Engineer: The target is an anti-sigma factor antagonist from Streptomyces.

Target sequence: MGTTADLSQGYRVIRATGELDILTTPLLAGKLAEAQRGNRIPYLVADLTDVTFMDCTALGPLCTTRARCLDRTGWLRLVYSGRAVGLLLRAVDLTGAFPRYATVDAARQGVASAGCH

Starting binder: PNQPPSWVLAEMTNEGKRRYIALLRRQRQFLLDEIAELRRRYGGRRPPEVDAEIRELERMARKTQERIEILRRALN

Co-folded model of the target and the binder:
Amino acid sequence: MGTTADLSQGYRVIRATGELDILTTPLLAGKLAEAQRGNRIPYLVADLTDVTFMDCTALGPLCTTRARCLDRTGWLRLVYSGRAVGLLLRAVDLTGAFPRYATVDAARQGVASAGCH
Amino acid sequence: PNQPPSWVLAEMTNEGKRRYIALLRRQRQFLLDEIAELRRRYGGRRPPEVDAEIRELERMARKTQERIEILRRALN
Repeated sequence: MGTTADLSQGYRVIRATGELDILTTPLLAGKLAEAQRGNRIPYLVADLTDVTFMDCTALGPLCTTRARCLDRTGWLRLVYSGRAVGLLLRAVDLTGAFPRYATVDAARQGVASAGCH
Repeated sequence: PNQPPSWVLAEMTNEGKRRYIALLRRQRQFLLDEIAELRRRYGGRRPPEVDAEIRELERMARKTQERIEILRRALN
């Protein structure tokens, strides 16, 4: 797992891979916290394209980070393509908070995919 | 990739564990409902991508059940 930032656009990318569950939640939280450090307005993209499993324990850090970004007039946007992340977000009624972005480029431009899944 | 370390479980209260079990059961039910819907919609003649999606959803449902069992066994 790695973090990629595009400083020319003033946003940062946090890429997660594999499983996002209770084992990996502290690592995810740390990477998200690090990505929003500093005086810059936090524009963050969490790229979950290669996440193979995600359960509800990973939602805490995502929600916390989203709130912190919004407080500083930024945003947190999620990139995901599989149904696992979408179904989880539906199960806990968070599709409004985390609309689907198909690619990192779409996320940085604010171009969400149509409809909720 | 498997079971949480024992220190992670030890830091959770029984009430916290029960809360996650409830959320995991809700998540699992959504996965099972989606599997059932796909099977109903396509029956036995499904495009390969729908079959692959069902297998993936089934895998995820098994993993949520595994997490539920881990937390259940960790209750005091």

Analyst: Every structure and outcome here is computed by comparing predicted interfaces, and none is measured.

Engineer: Binder Y20, in helix 2, packs against target C56 and T57. What does Y20F do?

Analyst: It scores level with the parent sequence and is not kept. F20 lies against target I22 and T57, suggesting that the hydroxyl is dispensable at this stage.

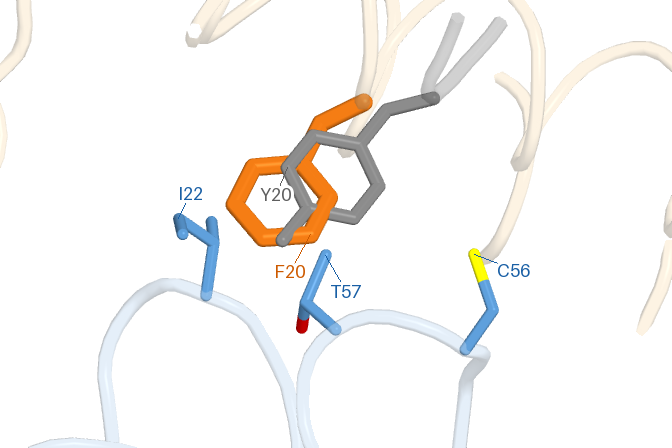
Y20F beside target I22, C56 and T57, with the old side chain gray, the new one orange and the target's residues blue. In every panel, a dashed line is a polar contact in that particular model; the text counts only contacts that most of the models share.

Engineer: What about M12G+Q27S+E53P? M12 grazes target I22, Q27 hydrogen-bonds to the backbone of target M54 and C56, and E53 pairs with target R83.

Analyst: The score is essentially unchanged, so the parent sequence stays. Those interactions vanish, but the binder shifts and its N-terminal region meets target L59, C63 and A67, which may compensate.

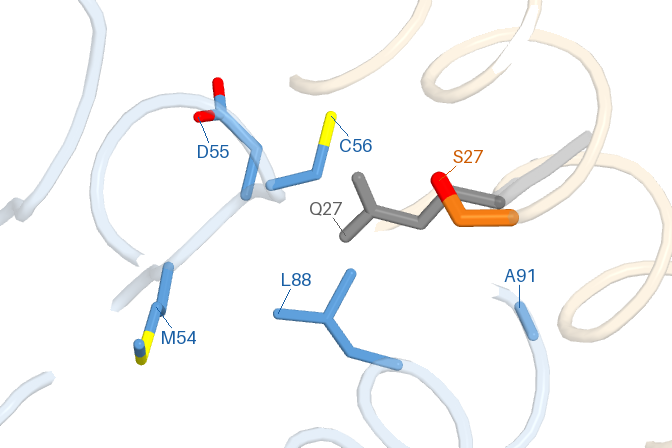
Q27S with target M54, D55, C56, L88 and A91.

Engineer: M60, in helix 3, rests on target F53 and A84. How does M60F fare?

Analyst: The modelled interface improves, and this becomes the parent sequence. F60 keeps both contacts and adds target T52, while binder L31 and L57 gain packing on target A84 and R83. A broad, rigid ring probably fills this largely hydrophobic patch better than methionine.

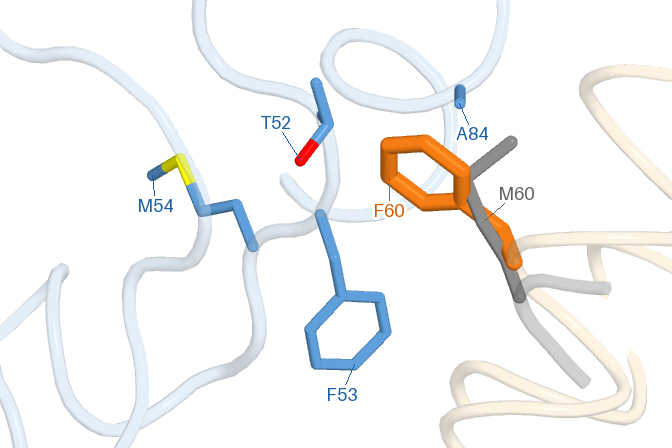
M60F with target T52, F53, M54 and A84.

Engineer: And R26M+L57D+F60V? R26 hydrogen-bonds to the backbone of target A91, L57 lies on target R83 and A84, and F60 covers that patch.

Analyst: It ties with the parent sequence, which stands. M26 loses its contact and V60 no longer reaches target T52, but D57 forms a salt bridge with target R83. The charge pair may offset the lost packing.

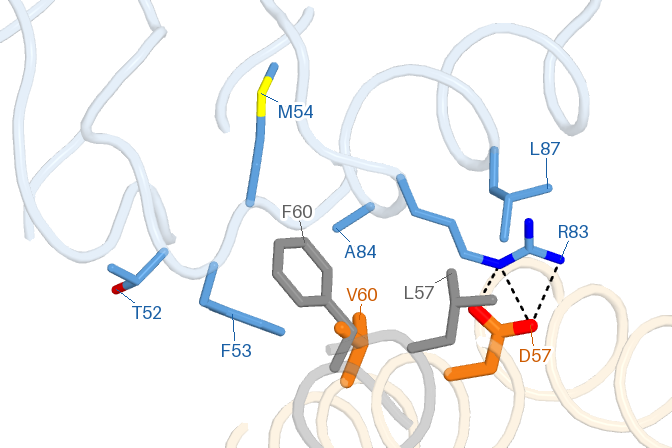
F60V and L57D with target T52, F53, M54, R83, A84 and L87.

Engineer: What if F60G alone removes the ring from target T52, F53 and A84?

Analyst: That underperforms in silico, so F60 stays. Glycine only brushes target F53, and binder M12, Y20 and L31 lose contacts too. It likely leaves a gap, and it also tends to destabilize helices.

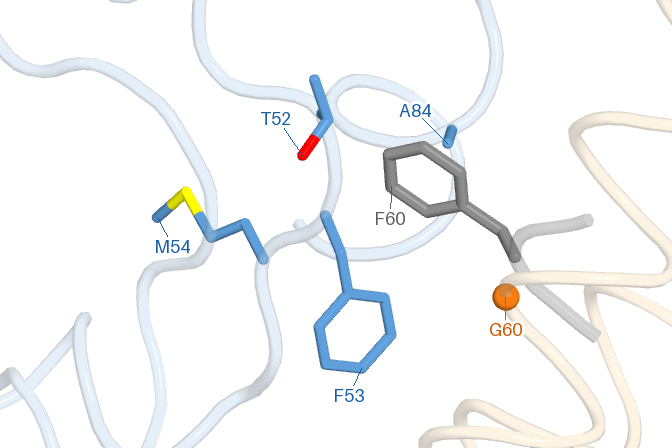
F60G with target T52, F53, M54 and A84.

Engineer: How about E53Q+L71F? E53 has its salt bridge with target R83, while L71, late in helix 3, has no lasting target contact.

Analyst: The pair is predicted to boost binding, and both mutations carry forward. Q53 hydrogen-bonds to target R83, F71 reaches target I22, and binder E56 gains contacts with target R83 and A84. The added hydrophobic contact or the rearranged polar network could be responsible.

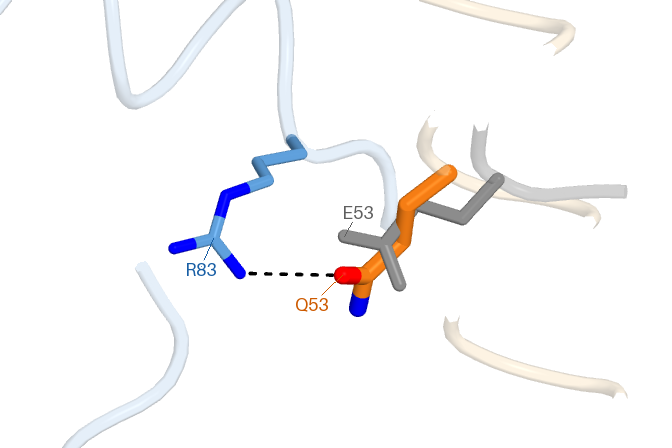
E53Q with target R83.

Engineer: E56 now packs along target G82, R83 and A84, hydrogen-bonding to the backbone of the latter two. What happens with E56S?

Analyst: It scores below the parent sequence and is dropped. S56 makes no stable contact. Serine is probably too short to reach the start of that target helix, where exposed backbone NH groups suit a carboxylate.

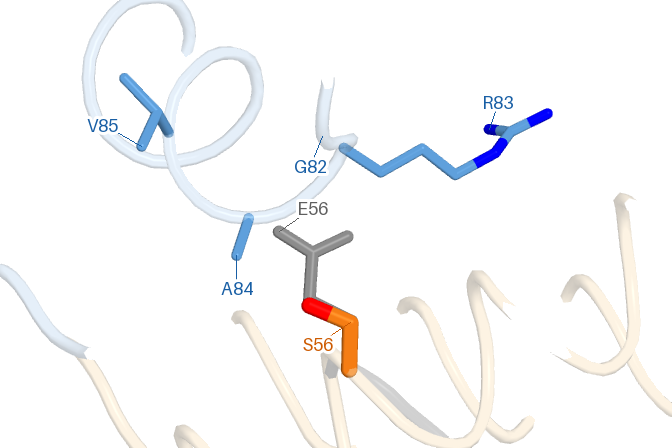
E56S with target G82, R83, A84 and V85.

Engineer: In helix 2, F30 touches target A91 and L38 touches target R83. Does F30H+L38V matter?

Analyst: The score hardly moves, and neither mutation is adopted. H30 and V38 keep the same partners, so these contacts appear to tolerate somewhat smaller side chains.

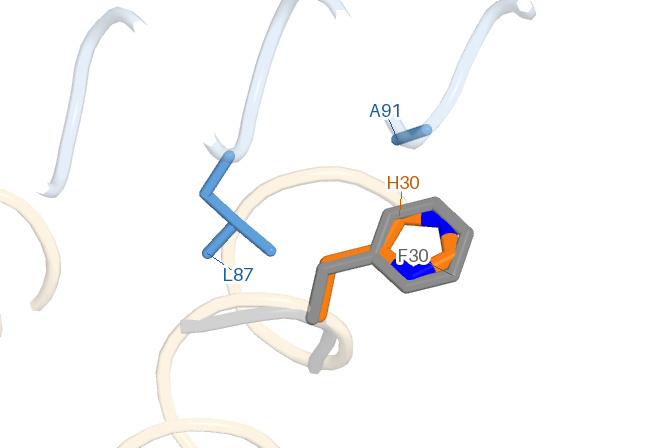
F30H with target L87 and A91.

Engineer: V8, in helix 1, sits against target L23. What does V8A give?

Analyst: A comparable score, leaving the parent sequence in place. A8 only skims target L23, but binder F71 now touches that leucine and may make up the difference.

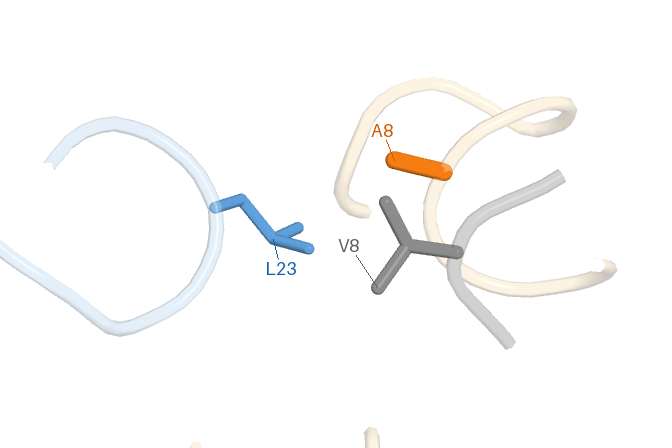
V8A with target L23.

Engineer: Take R59N+F60L+K63L. R59 grazes target T52, F60 spans target T52 through M54 plus A84, and K63 packs on target F53 while pairing with target E19.

Analyst: The modelled interface deteriorates sharply, and the variant is discarded. N59 has no steady partner, and both leucines touch only target F53. Losing the ring's coverage together with a salt bridge is a plausible cause, though their shares are unknown.

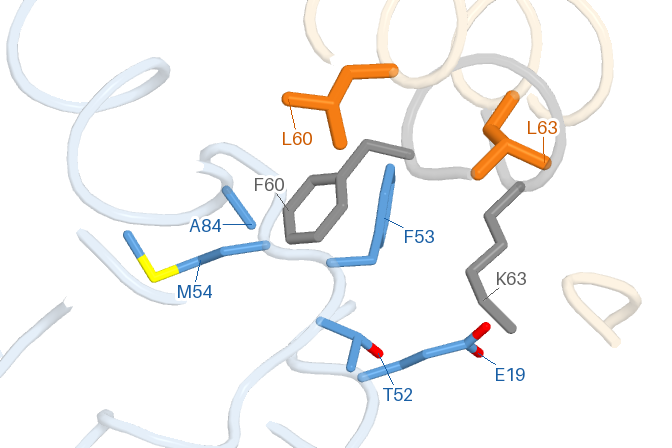
F60L and K63L with target E19, T52, F53, M54 and A84.

Engineer: What about N2F+Q27R+E56Y? N2 touches target E19, Q27 hydrogen-bonds to the backbone of target M54 and packs on D55 and L88, and E56 meets the backbone of target R83 and A84.

Analyst: It scores far below the parent sequence and is set aside. No reliable binding arrangement is predicted, so contacts cannot explain the result. Bulky replacements at two backbone-binding positions may simply not fit.

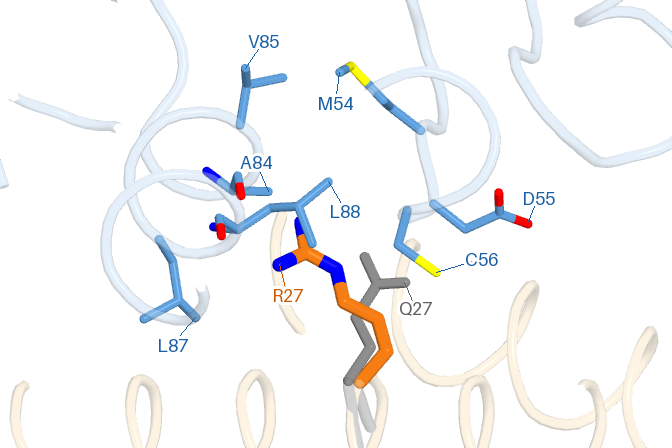
Q27R, with the variant overlaid on the parent sequence's pose, beside target M54, D55, C56, A84, V85, L87 and L88.

Engineer: And N2K+P4M+L24H? The original residues touch target E19, L23 and D55, respectively.

Analyst: The result is on a par with the parent sequence, which remains. K2 pairs with target D21, M4 covers target I22 and L23, and H24 hydrogen-bonds to target D55. Binder V8, M12 and Y20 lose packing, however, so the gains and losses may cancel.

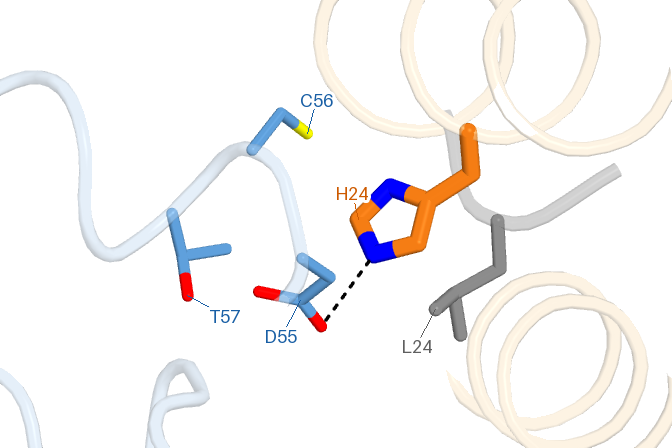
L24H with target D55, C56 and T57.

Engineer: T64, in helix 3, leans on target F53. What is the effect of T64S?

Analyst: There is no appreciable change in score, and T64 stays. Serine makes only faint contact with target F53, implying that threonine's methyl group contributes little.

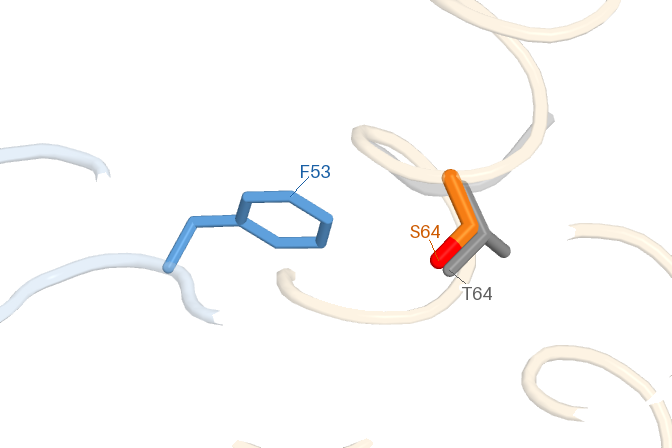
T64S with target F53.

Engineer: In helix 1, P5 and V8 pack against target L23, while L9 has no persistent partner. How does P5L+V8L+L9A do?

Analyst: It outperforms the parent sequence in silico and replaces it. L5 keeps the contact with target L23, L8 spans target I22 and L23, and A9 stays off the interface. Leucine's reach plausibly suits this hydrophobic loop, though no mutation can be credited alone.

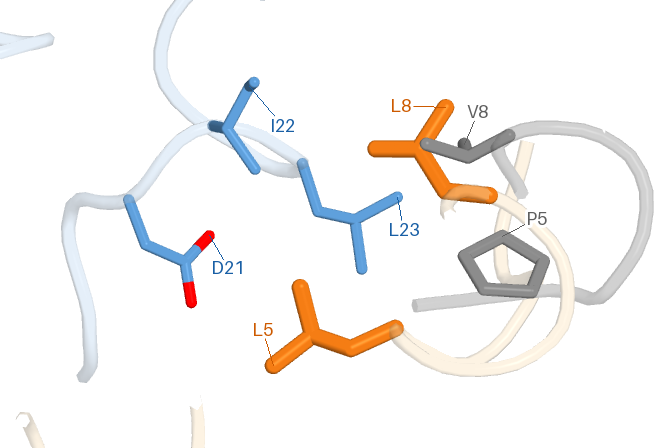
P5L and V8L, with the old binder overlaid on the new pose, beside target D21, I22 and L23.

Engineer: Consider L5M+K63R+F71D. L5 and F71 contact target L23 and I22, respectively, and K63 pairs with target E19.

Analyst: It is markedly inferior by the score and is not retained. R63 preserves the salt bridge, but the binder shifts, and M5, D71 and L8 all lose hold of the target. The hydrophobic grip on that loop seems to unravel, perhaps because aspartate cannot stand in for a ring.

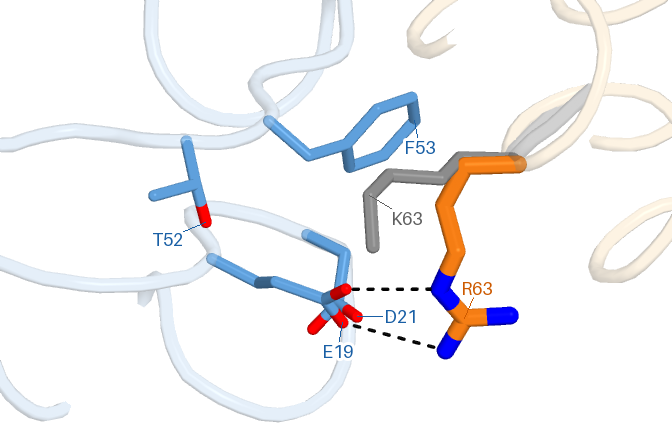
K63R with target E19, D21, T52 and F53.

Engineer: L57 packs on target R83 and A84. What does L57R do?

Analyst: It is predicted to diminish binding greatly, so L57 stays. R57 lies on target L87, close to the positive charge of target R90, and binder E34 loses its salt bridge with target R83. Repulsion is the likely reason, consistent with aspartate being tolerated here in an earlier combination.

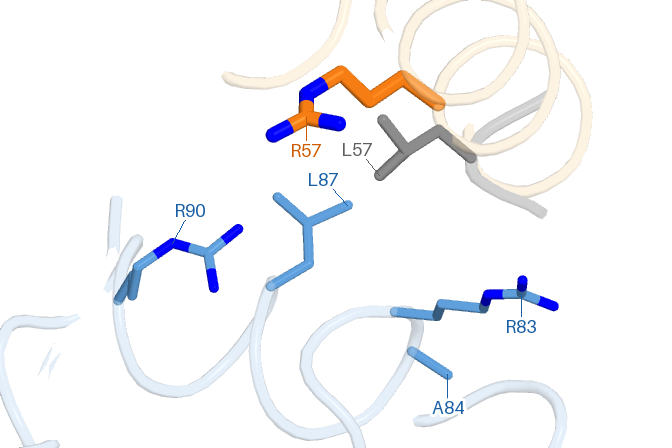
L57R with target R83, A84, L87 and R90.

Engineer: What about L38E+F60L? L38 rests against target R83, and F60 against target T52, F53, M54 and A84.

Analyst: This variant scores below the parent sequence and is left behind. E38 pairs with target R90, but binder E34 loses its bridge to target R83, and L60 reaches only target F53 and A84. Thinner packing or the disturbed charge network could account for it.

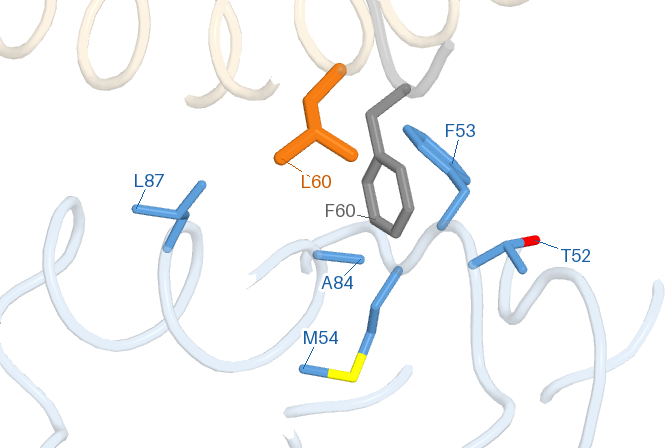
F60L with target T52, F53, M54, A84 and L87.

Engineer: And Y20L+L57I? Y20 now hydrogen-bonds to target D55 and the backbone of I22, packing on both and on T57. L57 lies on target R83 and A84.

Analyst: The modelled interface deteriorates, so the parent sequence holds. L20 retains only target T57, while I57 trades target A84 for L87. Since Y20F was neutral earlier, losing the ring may matter more than losing the hydroxyl, although the background differs and L57I could contribute.

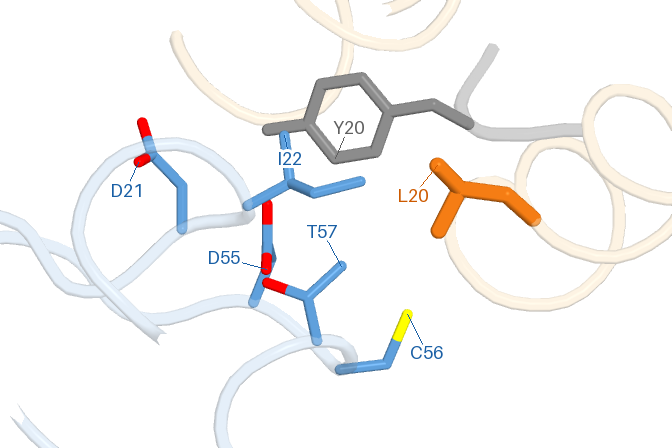
Y20L with target D21, I22, D55, C56 and T57.

Engineer: Which design comes out best overall?

Analyst: The one carrying P5L+V8L+L9A+E53Q+M60F+L71F. It scores far above the start, and its interface is predicted with confidence.

Final binder: PNQPLSWLAAEMTNEGKRRYIALLRRQRQFLLDEIAELRRRYGGRRPPEVDAQIRELERFARKTQERIEIFRRALN

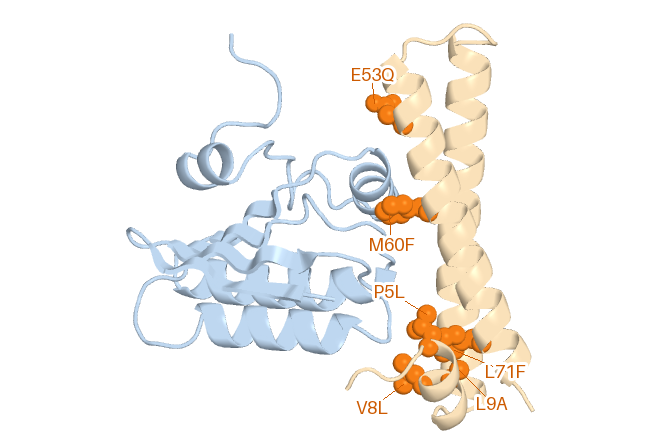
The whole final complex, with the target pale blue, the binder pale orange and the side chains that differ from the start as orange spheres.

Engineer: What does this target want from a binder?

Analyst: The predictions favor hydrophobic cover in two places. Binder F60 fills the patch formed by target T52, F53, M54 and A84, and binder L5, L8 and F71 enclose target I22 and L23, though their support comes from combined mutations. An aromatic residue at binder position 20 also seems useful beside target I22 and T57.

The favored polar contacts complement the target's charges. Binder E56 meets the backbone of target R83 and A84, Q53 hydrogen-bonds to target R83, and E34 pairs with target R83 and R90. On the acidic side, binder K63 pairs with target E19, and R67 with target E19 and D21. Binder positions 30 and 64 appear more forgiving.

The predictions argue against a positive charge at binder position 57, a short side chain at 56 and glycine at 60. With less certainty, they also disfavor leucine at 20 or 60, aspartate at 71, and bulky replacements at 27 and 56 together.